# Antibody variants against an acidic, partly aromatic surface of CutA

This site on the divalent-cation tolerance protein CutA, from the Alteromonas/Salinimonas group, mixes carboxylates with aromatic and aliphatic side chains across helices, strands and loops. A binder has to cover the nonpolar surface without burying charged groups that lack partners.

Target sequence: MTIKLILCTVPNEDVANDIAYALLQNKLAACVNIIKGIRSVYEWQGKIETDTECQLIIKTNTQKVLQAYEKVSKLHPYDVPEWLELNAEASHAYGHWLQATLQ

Starting antibody Fv: VH: QVQLVQSGAEVKKPGASVKVSCKASGYTDNKYFIHWVRQAPGQGLEWVGWINFLIGLTFYAQKFRGRVTMTRDTSISTAYMELSRLRSDDTAVYYCARVKLRVKKPNSPLDPWGRGTLVTVSS VL: QAVLTQPPSVSGAPGQRVTISCTGSSSNIGAGTNVHWYQQLPGTAPKLLIYENNKRPSGVPDRFSGSKSGTSASLAITGLQAEDEADYYCQSVILIGKRIVFGGGTQLTVL

The predicted pose of the binder on its target:
Amino acid sequence: MTIKLILCTVPNEDVANDIAYALLQNKLAACVNIIKGIRSVYEWQGKIETDTECQLIIKTNTQKVLQAYEKVSKLHPYDVPEWLELNAEASHAYGHWLQATLQ
Amino acid sequence: QVQLVQSGAEVKKPGASVKVSCKASGYTDNKYFIHWVRQAPGQGLEWVGWINFLIGLTFYAQKFRGRVTMTRDTSISTAYMELSRLRSDDTAVYYCARVKLRVKKPNSPLDPWGRGTLVTVSS
Amino acid sequence: QAVLTQPPSVSGAPGQRVTISCTGSSSNIGAGTNVHWYQQLPGTAPKLLIYENNKRPSGVPDRFSGSKSGTSASLAITGLQAEDEADYYCQSVILIGKRIVFGGGTQLTVL
Repeated sequence: MTIKLILCTVPNEDVANDIAYALLQNKLAACVNIIKGIRSVYEWQGKIETDTECQLIIKTNTQKVLQAYEKVSKLHPYDVPEWLELNAEASHAYGHWLQATLQ
Repeated sequence: QVQLVQSGAEVKKPGASVKVSCKASGYTDNKYFIHWVRQAPGQGLEWVGWINFLIGLTFYAQKFRGRVTMTRDTSISTAYMELSRLRSDDTAVYYCARVKLRVKKPNSPLDPWGRGTLVTVSS
Repeated sequence: QAVLTQPPSVSGAPGQRVTISCTGSSSNIGAGTNVHWYQQLPGTAPKLLIYENNKRPSGVPDRFSGSKSGTSASLAITGLQAEDEADYYCQSVILIGKRIVFGGGTQLTVL
């Protein structure tokens, strides 16, 4: 059963919790994993920068992903938040639970 | 180089609505937010909300939710703020100000500011 | 009602140094966010004075400086001049929703 996994980073755990709860409360995600202590290394204006962030893994479906993106874009502290959509094959039981939860 | 040109002063009665415009002139690429900030006579600055001019998403301060609507027209580089069910304590100068989009760094400054639009609400 | 606390007024004689404090909390300045400062001359719109805690835009004299530590920020003006008489606002953000927060403003009087 095909579902959507979203990769989205946030600056800290408080932001991570706020976004995760907002998505669940609005039935825009069935589950959000929060991974702390992510070290991000990237180029910005010709310099290599490093930040400590949290990684969100947002589990949703094709019907909800656009609304999830809009909600996160409103709440997210970054002006252009990371939003990487991946298709994933869920086990039948897990995918069924996810689809039922998002109804 | 970028200037924000706001619409003229308005006088309104309680219960009415007002729509203030803010036109960006100069070289622009739509990669910015327009923030609205008001200042009542003799008072400080009060943030009303923002619109992402590139994608049209909005966020309003809690005090104004349900009464404010922010929109934009990319073809004329103009943002709008509409405030409904006006009260006498909505009398203020309403400023628009730009925040440039940045990918990872939040909290860019408000620069430039429009000259403000005086909205007077009186019976 | 202001989220950031500033003294309502400060004064100084020409040539002297004044400072304006800006006190926030863990939800704004203390969350590692930048502080910006705006000057508002009488009858005019606010104008960017200091950005990203301590940076000056082009055209702002070097007698204006800013700093940030913990949950607080400070604006310093040295060599005070009559034209510095204005209102000064600090500004930060609450990260969730990119919510702008201002100080209550400080009226600077040059004696």

All structures are modeled, and every effect on binding is computed rather than measured. Numbering is sequential along each chain and follows no antibody scheme. Each variant is built on and compared with the working design, the best so far.

## CDR-H3, CDR-L3 and CDR-H1

Heavy-chain K104L with light-chain L95V is predicted to be strongly affinity-reducing. The lysine forms a salt bridge with target E53 and lies against Y42 and Y78, while light-chain L95 touches target P77. The variant yields no reliable bound structure, so the loss cannot be traced to either swap.

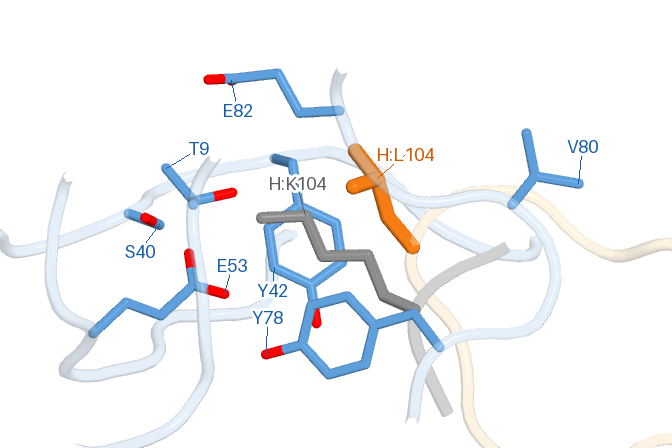
Heavy-chain K104L, with the old side chain gray, the new one orange, and target residues including Y42, E53 and Y78 blue. Dashes in these pictures mark polar contacts in a single prediction; the text follows the consensus of the predictions, so the two can differ.

With heavy-chain R102Y and light-chain G97Q, the antibody is expected to bind far less tightly. The arginine rests on target W44 and its backbone bonds to D79, while the glycine makes a main-chain hydrogen bond with target L75. A side chain may crowd that close approach, but there is no dependable model to confirm it.

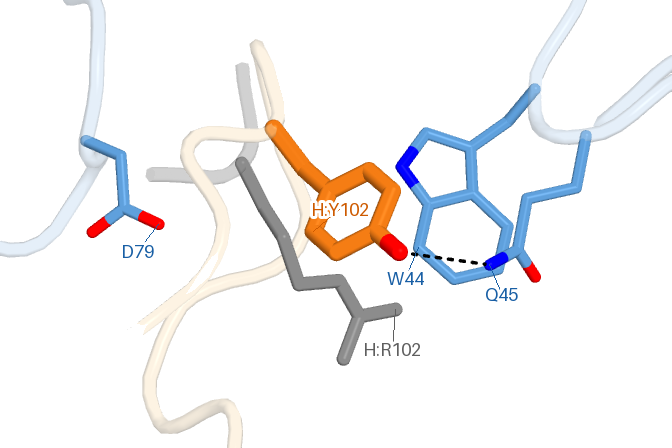
Heavy-chain R102Y near target W44 and D79.

Heavy-chain F33T with light-chain I96M binds far more weakly in the prediction. Originally the phenylalanine meets target D79, and the isoleucine sits among target D18, I19 and L75. Either change of shape could spoil the fit, although the new contacts are unresolved.

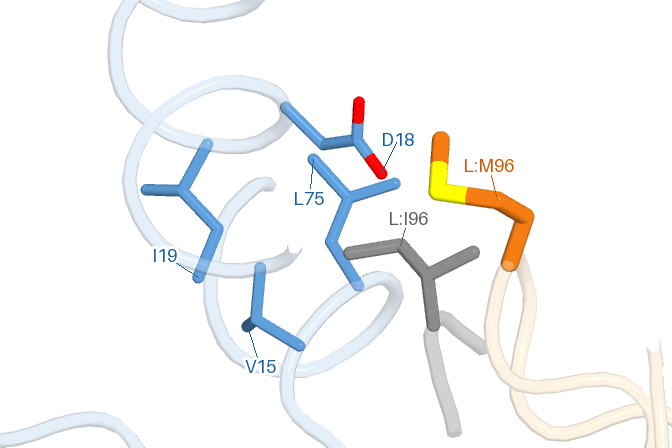
Light-chain I96M near target D18, I19 and L75.

## CDR-H2 and the surrounding loops

Heavy-chain T58D/K104M is predicted to perform on a par with the working design, which remains the starting antibody. M104 keeps contact with target Y42 but gives up Y78 and the E53 salt bridge. D58 forms a salt bridge with target K74, which threonine only grazes, so gain and loss may cancel.

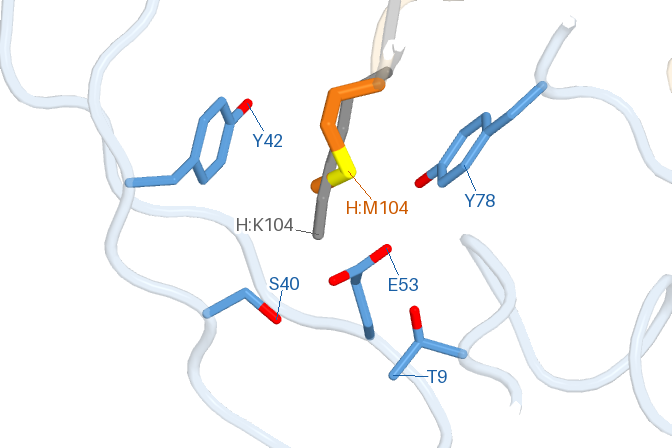
Heavy-chain K104M near target Y42, E53 and Y78.

Heavy-chain T58P with light-chain I96Y produces much looser predicted binding. No trustworthy complex emerges. Proline could distort the backbone near target K74, or tyrosine could be too bulky for the isoleucine's place beside target D18, I19 and L75.

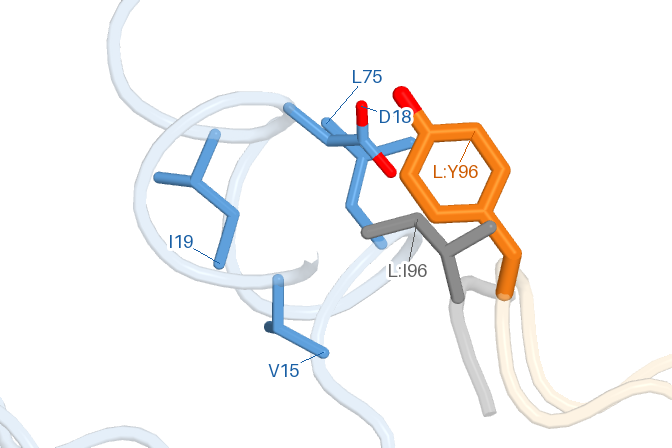
Light-chain I96Y near target D18, I19 and L75.

The heavy-chain L57V/R102Q variant is predicted to bind better and becomes the working design. V57 still touches target E70 and K74, and Q102 preserves the contact with target W44 and the backbone bond to D79. Heavy-chain T58 gains a backbone hydrogen bond to target K74, perhaps because its smaller neighbor lets the loop settle closer.

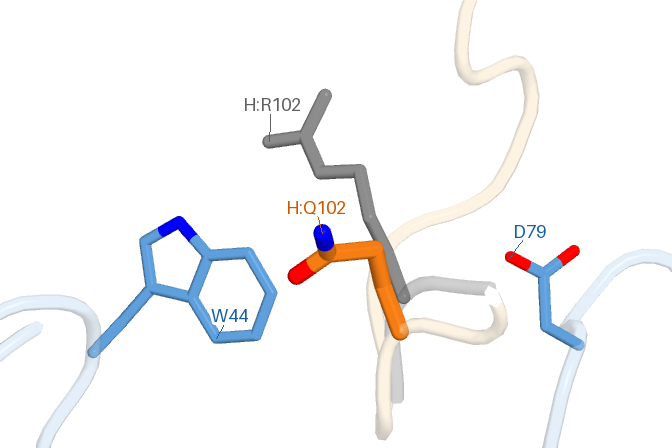
Heavy-chain R102Q near target W44 and D79.

Heavy-chain F33H with light-chain K98I is classed by the computation as strongly affinity-reducing. The lysine bonds to the backbone of target S73 and H76 and lies along P77. An isoleucine side chain cannot donate hydrogen bonds, and histidine puts a more polar ring beside target D79. Without a reliable structure, either could be responsible.

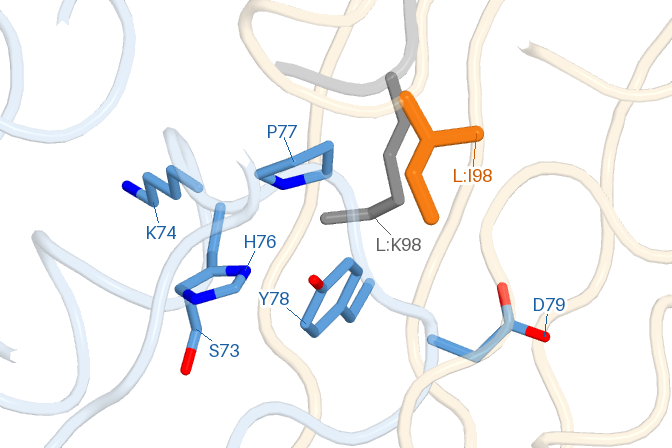
Light-chain K98I near target S73, H76 and P77.

With heavy-chain F59Y/K104R, the antibody is expected to bind more tightly, and both swaps are carried forward. Y59 meets target K74 as phenylalanine does. R104 stays against target Y42 and pairs with D51 as well as E53. Its broad guanidinium group plausibly suits these acids, though its effect is not isolated.

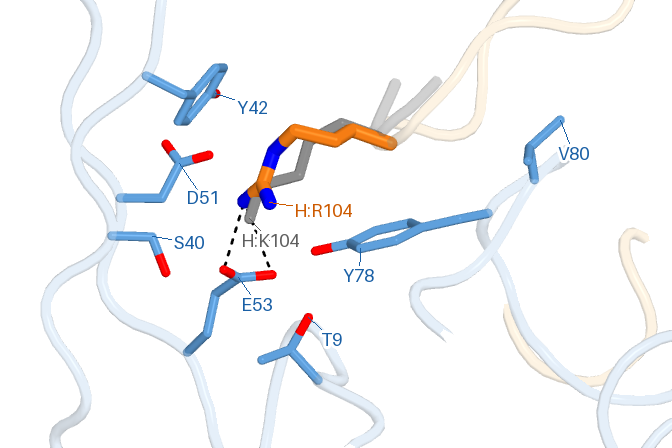
Heavy-chain K104R near target Y42, D51 and E53.

## Around the target's H76–V80 loop

Heavy-chain L101M/P106L binds more strongly in the prediction and becomes the working design. M101 retains contact with target D79 and V80, while L106 reaches target P77 in addition to Y78.

The backbones of heavy-chain R104 and K105 now bond to those of target V80 and D79, respectively, and heavy-chain S108 also bonds to D79. Although heavy-chain K105 loses target Y42, the pattern suggests a closer fit between the loops.

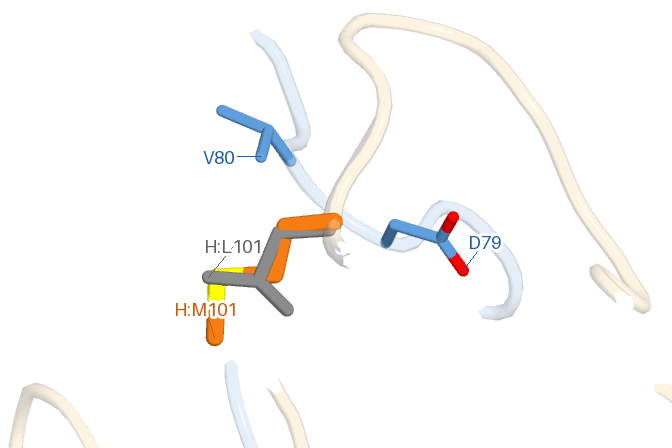
Heavy-chain L101M near target D79 and V80.

Heavy-chain S108T with light-chain I96L is predicted to perform about as well as the working design and is not retained. Leucine keeps the contacts with target D18 and L75, whereas threonine loses the serine's bond to target D79. That bond appears dispensable, unless the leucine compensates.

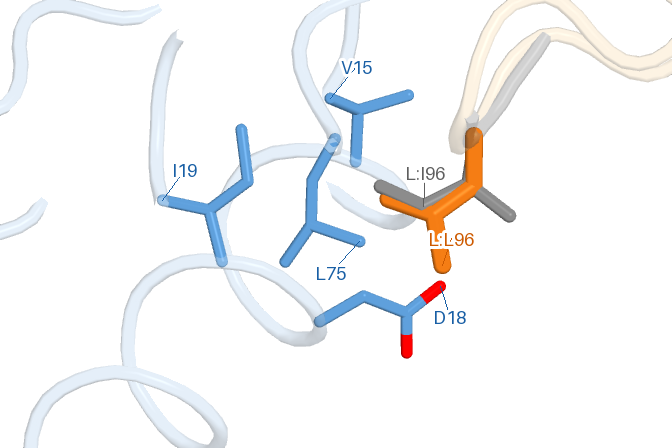
Light-chain I96L near target D18 and L75.

Light-chain L95M/K98S produces looser predicted binding. M95 still covers target V15 and P77, but S98 touches target L75 instead of P77 and lacks the bonds to S73 and H76. Light-chain I96 trades target L75 for D14, and light-chain G97 and heavy-chain T58 lose their backbone bonds to the target. Serine may be too short to anchor this edge.

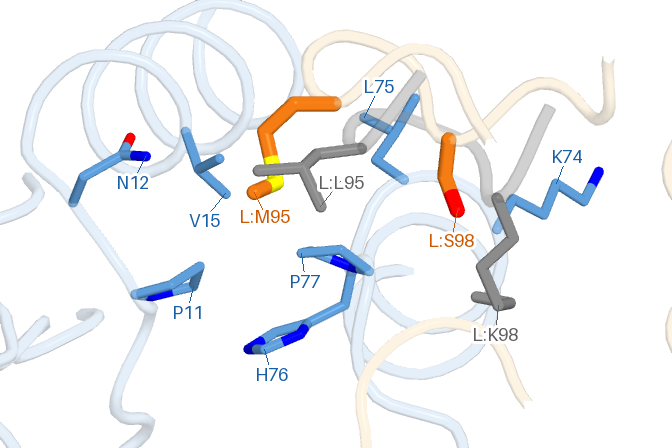
Light-chain L95M/K98S near target V15, L75, H76 and P77.

The heavy-chain N107S/P109I variant is kept, with better predicted binding. Where asparagine only brushes target P77, S107 makes a backbone hydrogen bond to target D79. Neither residue at 109 holds a lasting contact, so any contribution there is probably through loop shape.

Heavy-chain K105 regains target Y42, while heavy-chain R104, L106 and S108 lose target D51, Y78 and D79, respectively. This mixed exchange does not clearly explain the gain.

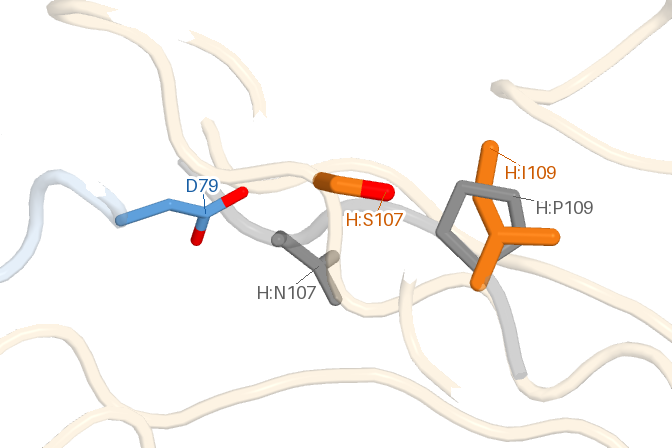
Heavy-chain N107S/P109I with target D79.

With heavy-chain K100E/Q102A, the predicted classification is affinity-neutral, and the working design stands. Position 100 only skims target D79 with either charge. A102 keeps the contact with target W44 and the backbone bond to D79, suggesting that a long side chain is unnecessary there.

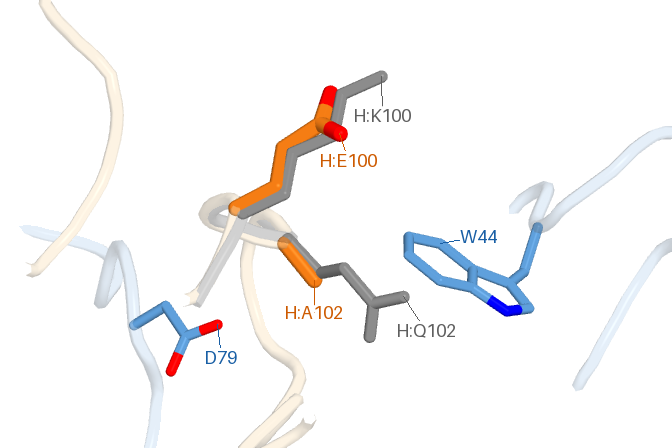
Heavy-chain K100E/Q102A near target W44 and D79.

## The flanking helices and strands

With heavy-chain V103Y and light-chain I96E, the antibody is expected to bind far less tightly. Tyrosine keeps the valine's contact with target V80, but glutamate disengages from target D18 and L75. Light-chain G97 loses its bond to L75, and heavy-chain W50 leaves target K74. Repulsion between the glutamate and target D18 is a plausible cause.

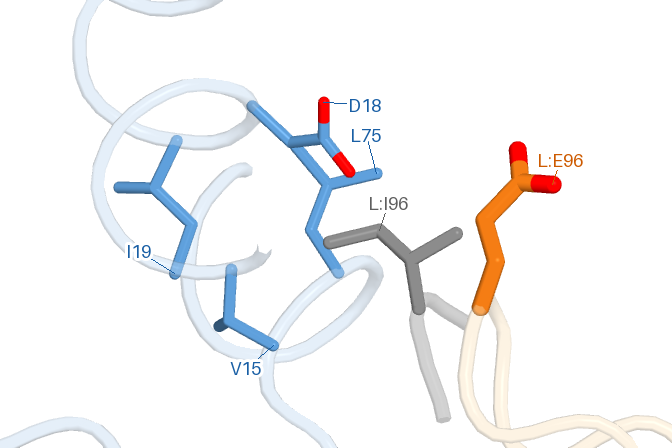
Light-chain I96E near target D18 and L75.

Heavy-chain R104K/L106P, which restores the starting residues, binds more weakly in the prediction. The contacts with target Y42, E53 and P77 persist, and both residues add target Y78. However, the backbone bond to target V80 disappears, and heavy-chain K105 loses target Y42 and its backbone bond to D79. Main-chain pairing may matter more than covering Y78.

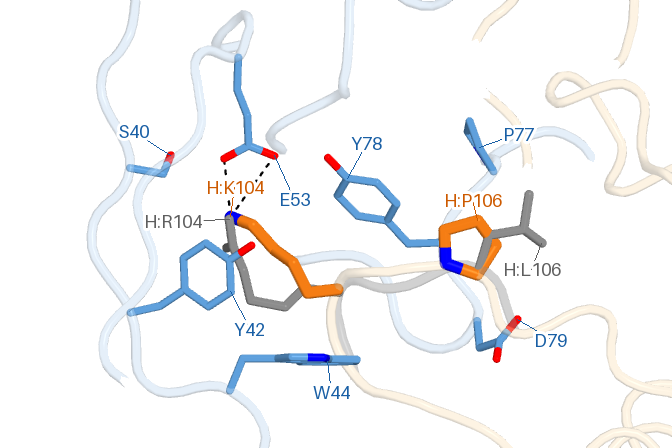
Heavy-chain R104K/L106P near target Y42, E53, P77 and Y78.

Heavy-chain W50E/K105S is predicted to perform far worse than the working design. E50 loses the tryptophan's contact with target K74 despite its complementary charge. S105 keeps the backbone bond to target D79 but forfeits Y42, W44 and the E49 salt bridge. Heavy-chain R104 also loses its bond to target V80, and light-chain I96 and G97 release target L75, suggesting a wider loosening.

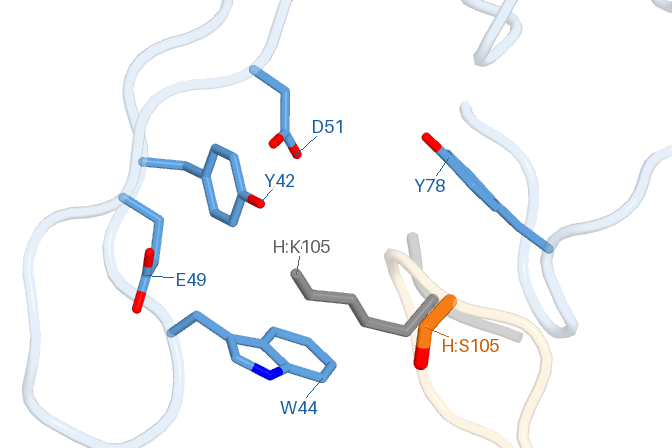
Heavy-chain K105S near target Y42, W44 and E49.

## The whole interface

The best design carries heavy-chain L57V/F59Y/L101M/R102Q/K104R/P106L/N107S/P109I and an unchanged light chain. It is predicted to bind far better than the start, with a confidently modeled interface.

Final sequence: VH: QVQLVQSGAEVKKPGASVKVSCKASGYTDNKYFIHWVRQAPGQGLEWVGWINFLIGVTYYAQKFRGRVTMTRDTSISTAYMELSRLRSDDTAVYYCARVKMQVRKLSSILDPWGRGTLVTVSS VL: QAVLTQPPSVSGAPGQRVTISCTGSSSNIGAGTNVHWYQQLPGTAPKLLIYENNKRPSGVPDRFSGSKSGTSASLAITGLQAEDEADYYCQSVILIGKRIVFGGGTQLTVL

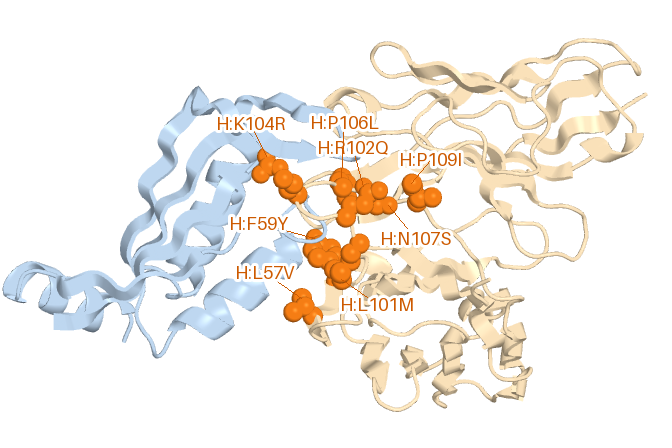
The final complex, with the target pale blue, the antibody pale orange, and side chains that differ from the start as orange spheres.

Because the swaps come in pairs, preferences at single positions are inferences. The predictions favor a CDR-H3 whose backbone bonds to target D79 and V80, as it does with heavy-chain M101, L106 and S107. They also favor long, positive side chains at heavy-chain 104 and 105, where arginine and lysine lie across target Y42 and W44 and reach E53 and E49. Heavy-chain 100, 102 and 108 tolerate some change.

Around target K74, the favored arrangement has aromatic residues at heavy-chain 50 and 59 and a compact valine at 57, while heavy-chain F33 stays beside target D79. On the light chain, it has leucine at 95, isoleucine or leucine at 96, glycine at 97 against target L75, and lysine at 98 bonding to the target backbone.

The predictions disfavor variants that put an acid near target D18, methionine or tyrosine at light-chain 96, or glutamine at light-chain 97. They likewise disfavor those that give up heavy-chain F33, W50 or K105, or light-chain K98.